# A nanobody against Endozoicomonadaceae topoisomerase II

This site on topoisomerase II from Endozoicomonadaceae mixes greasy side chains with charged groups and exposed backbone. A binder has to cover the nonpolar surface without stranding polar groups away from water. The binder here is a nanobody, numbered sequentially along its chain rather than by an antibody scheme.

Target sequence: MNKATFSISLSSQQVLQYYQGKKNRVQVNAREGFSMSIPYDILLKYVTREGVHGTFEISYGSDGKLGELRKIG

Starting nanobody: EVQLVESGGGLVKPGGSLRLSCAASGFTLRDGENFWFRQAPGKEREFVSAININGVPFYADSVKGRFTISRDNAKNSLYLQMNSLRAEDTAVYYCVTKELRGLTLTTYWGQGTLVTVSS

The two are predicted to dock like this:
Amino acid sequence: MNKATFSISLSSQQVLQYYQGKKNRVQVNAREGFSMSIPYDILLKYVTREGVHGTFEISYGSDGKLGELRKIG
Amino acid sequence: EVQLVESGGGLVKPGGSLRLSCAASGFTLRDGENFWFRQAPGKEREFVSAININGVPFYADSVKGRFTISRDNAKNSLYLQMNSLRAEDTAVYYCVTKELRGLTLTTYWGQGTLVTVSS
């Protein structure tokens, strides 16, 4: 499994756009030197009153299937 | 089998209040993200409110300050308190739950309960 590390900073107003159906994916830049488009819904358990803020690690296979997501900071 | 059953809809005059309930079975609501959506005649379904796994509520601008989402974990039930109702709130209201297992998302919809706001 490959891993990517990225930071997310979405305000509560930006998060609302996802609930309103205006957006469904988040564009992130991995520290490993590439960008990814991830489904917003994998962030659901990290949503606070302040939105989504943190550094995350995601695992994925060689076929591009996403495995696990965890918050590391 | 997951089931979401809405109740509490009805006819109410403008300025009135209703409390919608959604009883869940086959799934523990606090393990997912819980929503109210509504669909007015001739319109697409629209987001009304959500309460996430951490208990944080979100509201559409059109209902903020008038509607309150809540969850009773002991009863495994989701509620929407609707105050200061307006004709534009007339719609079928749906209870919706999103469950994320790993990175697989499953969305469950209730059958809906009709709210009519009319003089």

All structures and outcomes here are computed rather than measured, and real binding may differ.

## CDR2 and the helix around target Y19

F58W, in the binder's CDR2, is predicted to favor binding. Tryptophan rests against target V15, Y19 and V47, just as phenylalanine does, so its larger ring probably covers the same nonpolar patch more fully. The edit is carried forward.

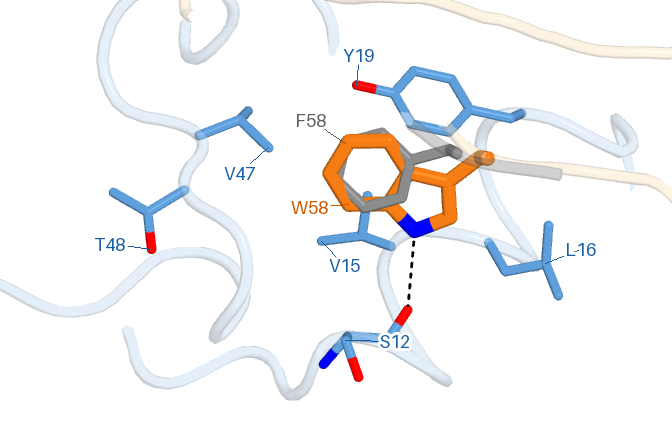
F58W beside target V15, Y19 and V47, with the old side chain gray, the new one orange and target residues blue. These views use one predicted model apiece and draw its polar contacts as dashes; the text counts only contacts that most of the models share.

## CDR3, CDR1 and the helix around target I42

The L100I mutant is predicted to perform worse than the best design so far. Leucine in CDR3 lies against target I42, while the mutant has no reliable placement. Branching closer to the backbone may fit this spot poorly.

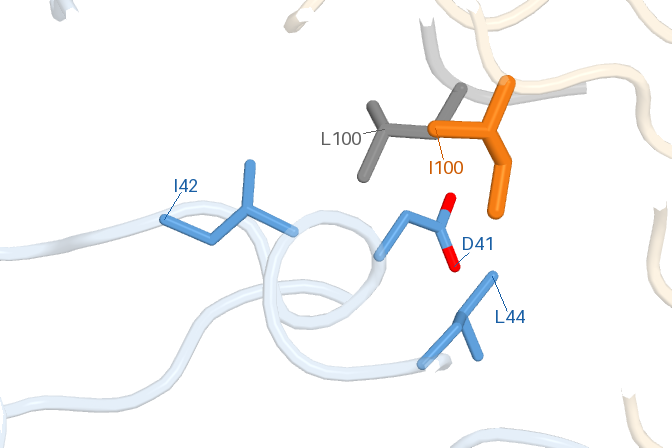
L100I near target D41, I42 and L44.

With E33Q in CDR1, the binder is expected to bind less tightly. Both side chains hydrogen-bond to target Y19 and touch target Y19 and L44. The edit removes a negative charge, but the contacts do not explain the loss.

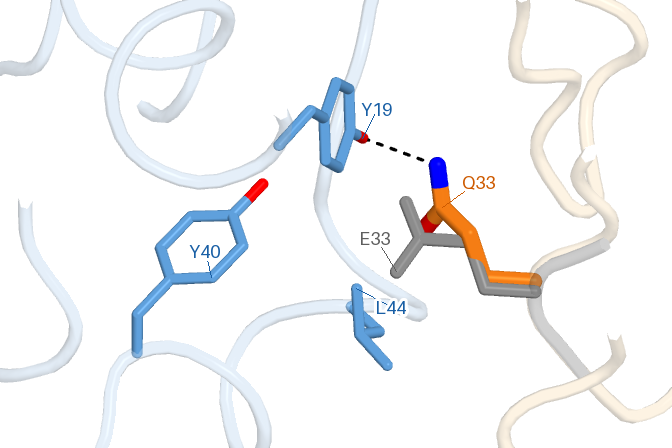
E33Q near target Y19 and L44.

Together, L103F and L105H in CDR3 strongly disfavor predicted binding. Binder L103 spans target I42, I58 and L66 through E68, and binder L105 leans on target D41. The mutant cannot be placed with confidence. Rigid rings may fit poorly where the leucines sit, though neither edit can be singled out.

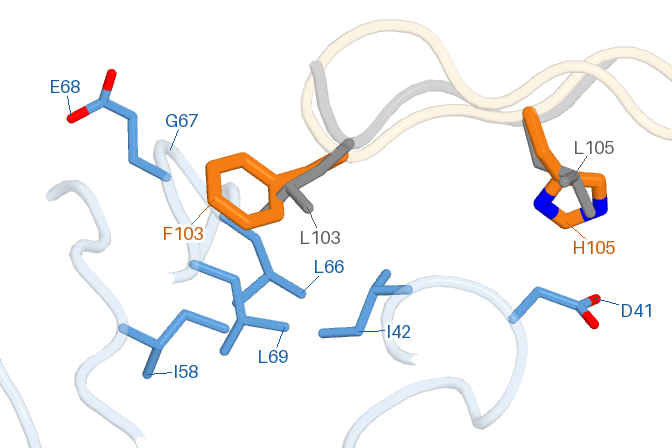
L103F and L105H laid onto the earlier design's pose, near target D41, I42 and L66.

## Beside target Y19 and D41

The A50R mutant, edited in CDR2, is computed to perform far worse than the best design so far. Alanine only grazes target Y19, and no dependable pose emerges with arginine. A long, charged side chain probably needs more room and water than this spot offers.

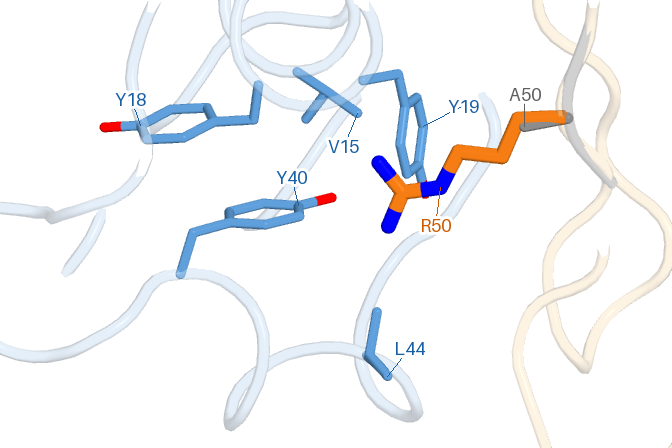
A50R laid onto the earlier design's pose, near target V15, Y19 and L44.

With L105G, the binder is predicted to bind far less tightly. Leucine covers target D41, whereas the glycine mutant's placement is uncertain. Removing the side chain likely costs contact surface and loosens CDR3.

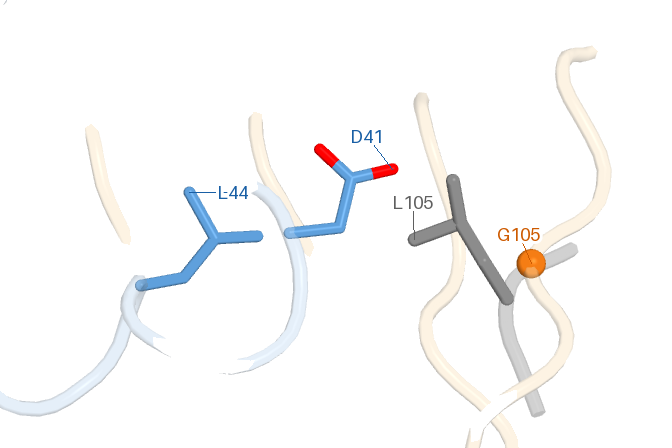
L105G near target D41 and L44.

A50M with K98R strongly disfavors modelled binding. Beforehand, binder A50 brushes target Y19 and binder K98, in CDR3, forms a salt bridge with target D41. Afterwards there is no trustworthy pose. Arginine keeps the charge, so its shape, methionine's length or both may be responsible.

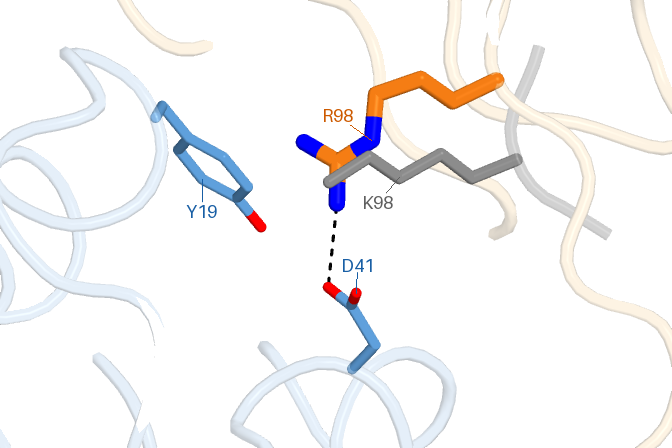
K98R with target Y19 and D41.

## The target's loop backbone and strands

The mutant with N54Y in CDR2 and L105I in CDR3 is predicted to perform far better than the best design so far. Binder N54 hydrogen-bonds to the backbone of target V47. Tyrosine bonds instead to the backbone of target K45 and also lies against that residue. Isoleucine keeps leucine's contact with target D41.

Elsewhere, binder W58 gains a hydrogen bond to target S12, while binder K98 and L100 settle against target D41 and L44, respectively. This suggests a closer fit across both loops, though the credit cannot be divided. Both edits are carried forward.

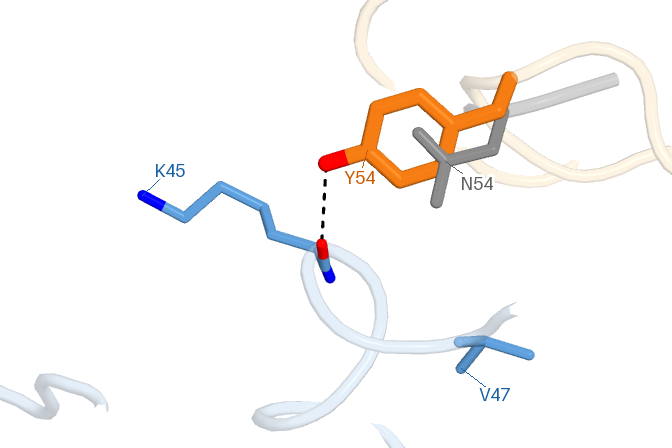
N54Y beside target K45 and V47.

With N52I and L103I, the binder is expected to bind far less tightly. In CDR2, position 52 trades a hydrogen bond to the backbone of target V47 for nonpolar contact with target Y19 and V47. Binder I103 keeps target I42, L66 and G67 but loses I58, E68 and L69, and binder E33 lets go of target Y19. An unpartnered backbone group may contribute, but this mutant cannot separate the edits.

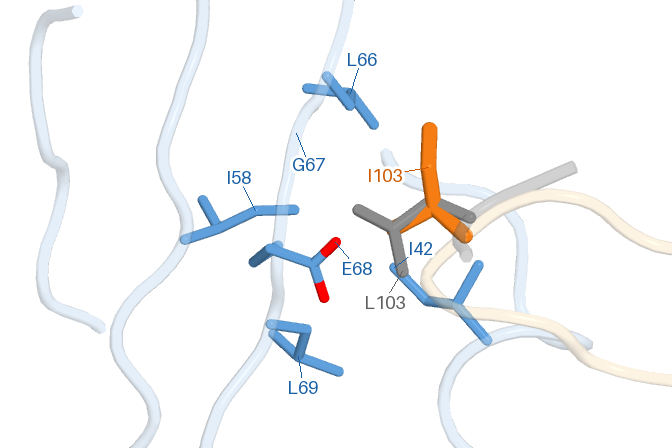
L103I among target I42, I58 and L66 through L69.

L103V strongly disfavors predicted binding. Valine touches target I42, L66 and G67 but misses I58, E68 and L69. Over in CDR2, binder I53 and Y54 stop resting on target L44 and K45, respectively. The smaller side chain may shift how the whole binder sits, so the local losses need not be the cause.

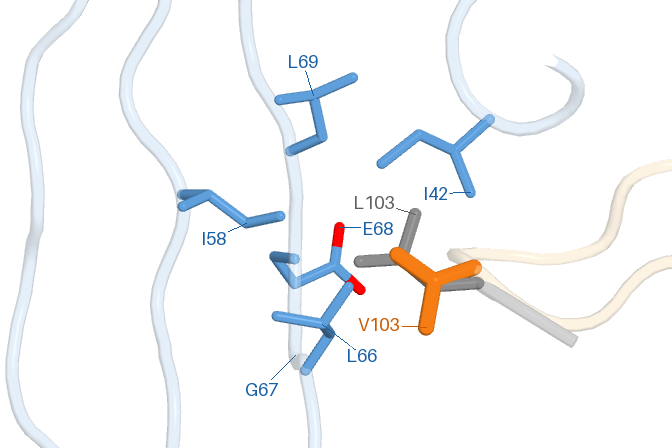
L103V among target I42, I58 and L66 through L69.

## CDR2 between target S12 and V47

The mutant with N52D and P57T is computed to perform far worse than the best design so far. Aspartate hardly meets target V47, and the backbone hydrogen bond disappears, plausibly because aspartate lacks asparagine's donor group. Binder W58 also loses its bond to target S12. Neither residue at binder position 57 contacts the target consistently, but removing proline could alter the loop.

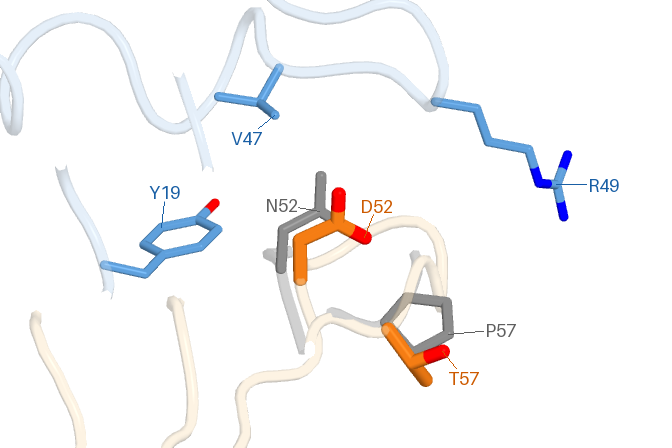
N52D and P57T near target Y19, V47 and R49.

With W58F, the binder is predicted to bind far less tightly. Phenylalanine retains target V15, Y19 and V47 but gives up target L16 and the hydrogen bond to target S12. Tryptophan's breadth and ring NH probably both matter.

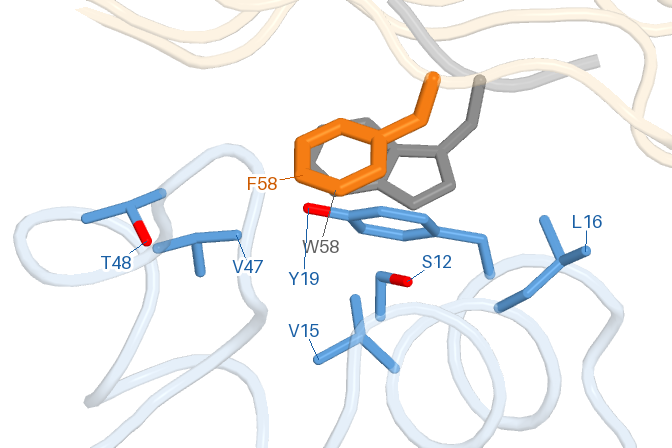
W58F beside target S12, V15, L16 and Y19.

W58Y strongly disfavors modelled binding. Tyrosine touches target S12, V15, Y19 and V47 and hydrogen-bonds to the backbone of target T48. That bond apparently cannot make up for tryptophan's bond to target S12 and its reach to target L16.

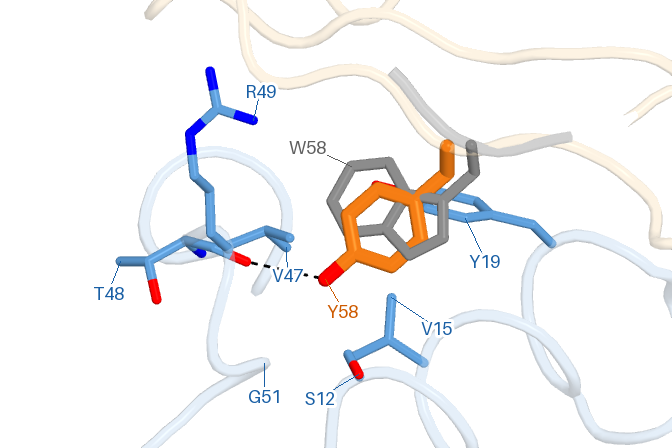
W58Y beside target S12, Y19, V47 and T48.

## Around target Y19 and L44

The A50V mutant is predicted to outperform the best design so far. Alanine by now rests on target Y19, and valine does too. Its compact nonpolar branch probably fills spare room without the crowding a long side chain would bring. The edit is carried forward.

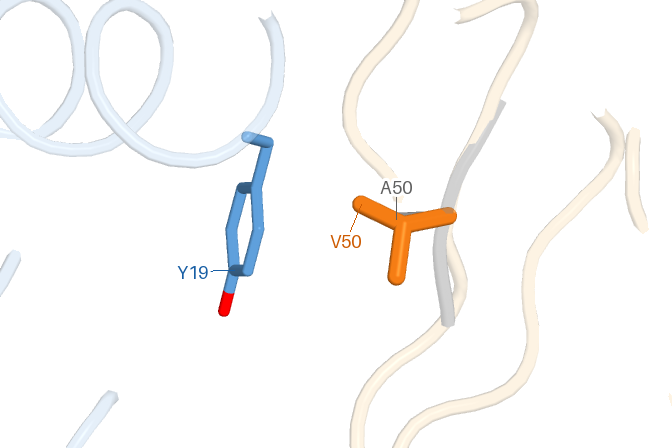
A50V beside target Y19.

With F35P in CDR1, the binder is expected to bind less tightly. Phenylalanine lies against target Y19, while proline makes no lasting contact. Proline also restricts the backbone and removes an NH, which may matter more than the missing ring.

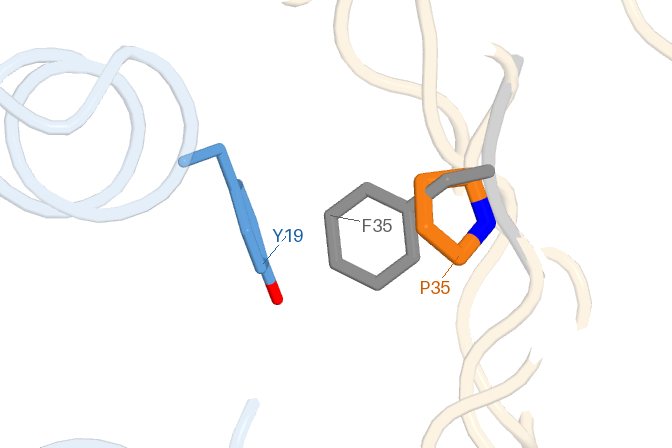
F35P beside target Y19.

E33V with I53P strongly disfavors predicted binding. Valine keeps target L44 but loses glutamate's hydrogen bond and contact with target Y19. Proline in CDR2 gives up isoleucine's hold on target L44 and K45. Any relief from removing a negative charge near target D41 seems outweighed by the combined losses.

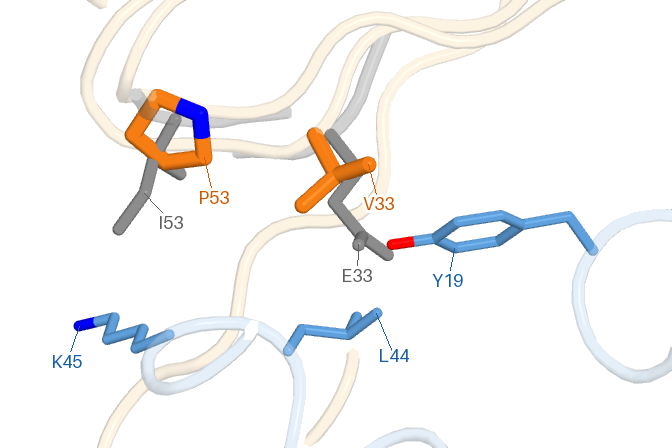
E33V and I53P near target Y19, L44 and K45.

The mutant with E33V and W58Y is computed to perform worse than the best design so far. Valine again loses target Y19. Tyrosine hydrogen-bonds to the backbone of target T48 and G51 in place of target S12, and binder I53 and Y54 come away from target K45. CDR2 may be shifting, though each edit's share is unknown.

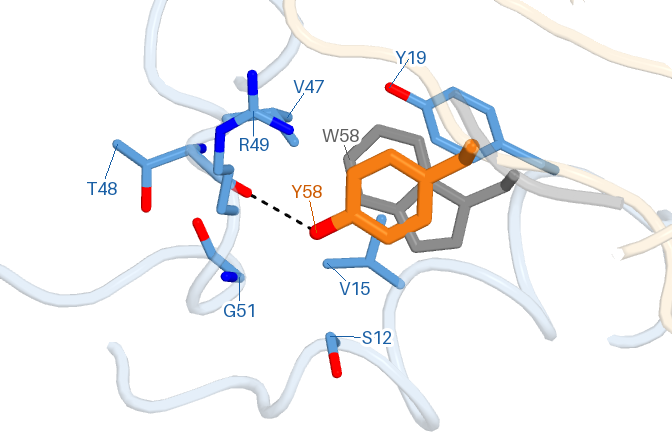
W58Y near target S12, Y19, T48 and G51.

## The patches at target L66 and Y19

With L103I, the binder is predicted to bind about as tightly as before. Isoleucine keeps target L66 and G67 while losing I42, I58 and E68, so leucine's wider reach seems dispensable here. This points toward N52I in the earlier pairing, although that mutant also lacks A50V. Leucine stays.

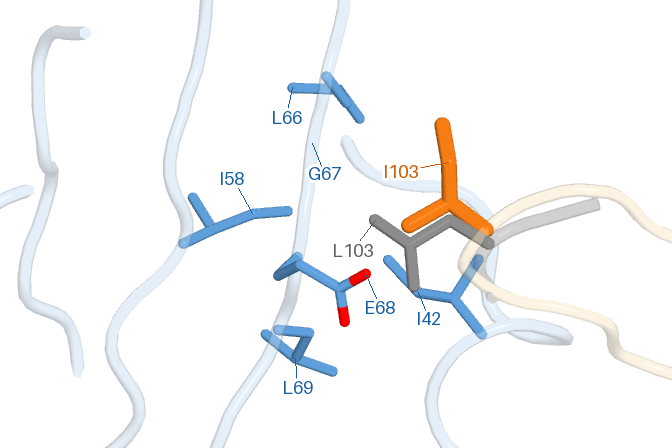
L103I near target I42, I58, L66 and G67.

F35M has a roughly neutral influence on predicted binding. Methionine loses the contact with target Y19 and forms no steady replacement. Since proline loses the same contact and fares worse, its penalty probably comes from its effect on the binder's own structure. Phenylalanine stays.

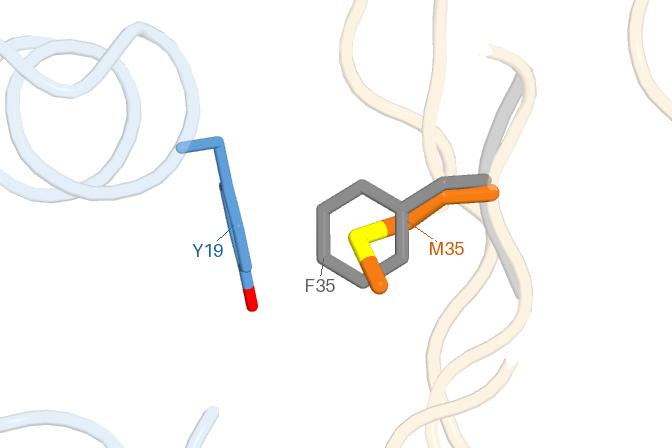
F35M beside target Y19.

## The whole interface

The best design overall carries A50V, N54Y, F58W and L105I. It is predicted to bind far better than the start, and its interface is modelled with confidence.

Final nanobody: EVQLVESGGGLVKPGGSLRLSCAASGFTLRDGENFWFRQAPGKEREFVSVINIYGVPWYADSVKGRFTISRDNAKNSLYLQMNSLRAEDTAVYYCVTKELRGLTITTYWGQGTLVTVSS

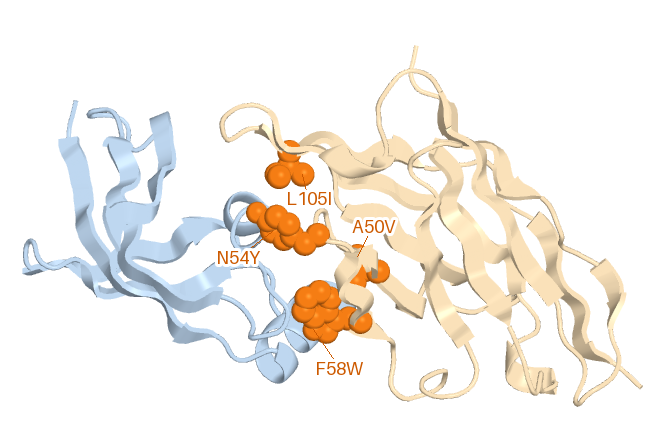
The final complex, with the target pale blue, the binder pale orange and side chains that differ from the start as orange spheres.

The predictions favor a binder that surrounds target Y19, here with E33, F35, framework F47, V50 and W58. Binder position 58 prefers tryptophan, which combines broad nonpolar contact with hydrogen bonding to target S12. Position 50 prefers a compact hydrophobic side chain, position 33 favors glutamate over glutamine, and position 35 accepts phenylalanine or methionine.

Along the target's loop, the favored design bonds to backbone through binder N52 and Y54, with I53 against target L44 and K45. In CDR3, it pairs K98 with target D41, keeps leucine at 100, and takes leucine or isoleucine at 103. Binder Y54 and I105 are supported only as a pair.

The predictions argue against smaller rings at binder position 58, arginine at 50, isoleucine at 100, valine at 103, glycine at 105 and proline at 35. Replacing binder N52 also looks unfavorable, though that evidence comes only from paired edits.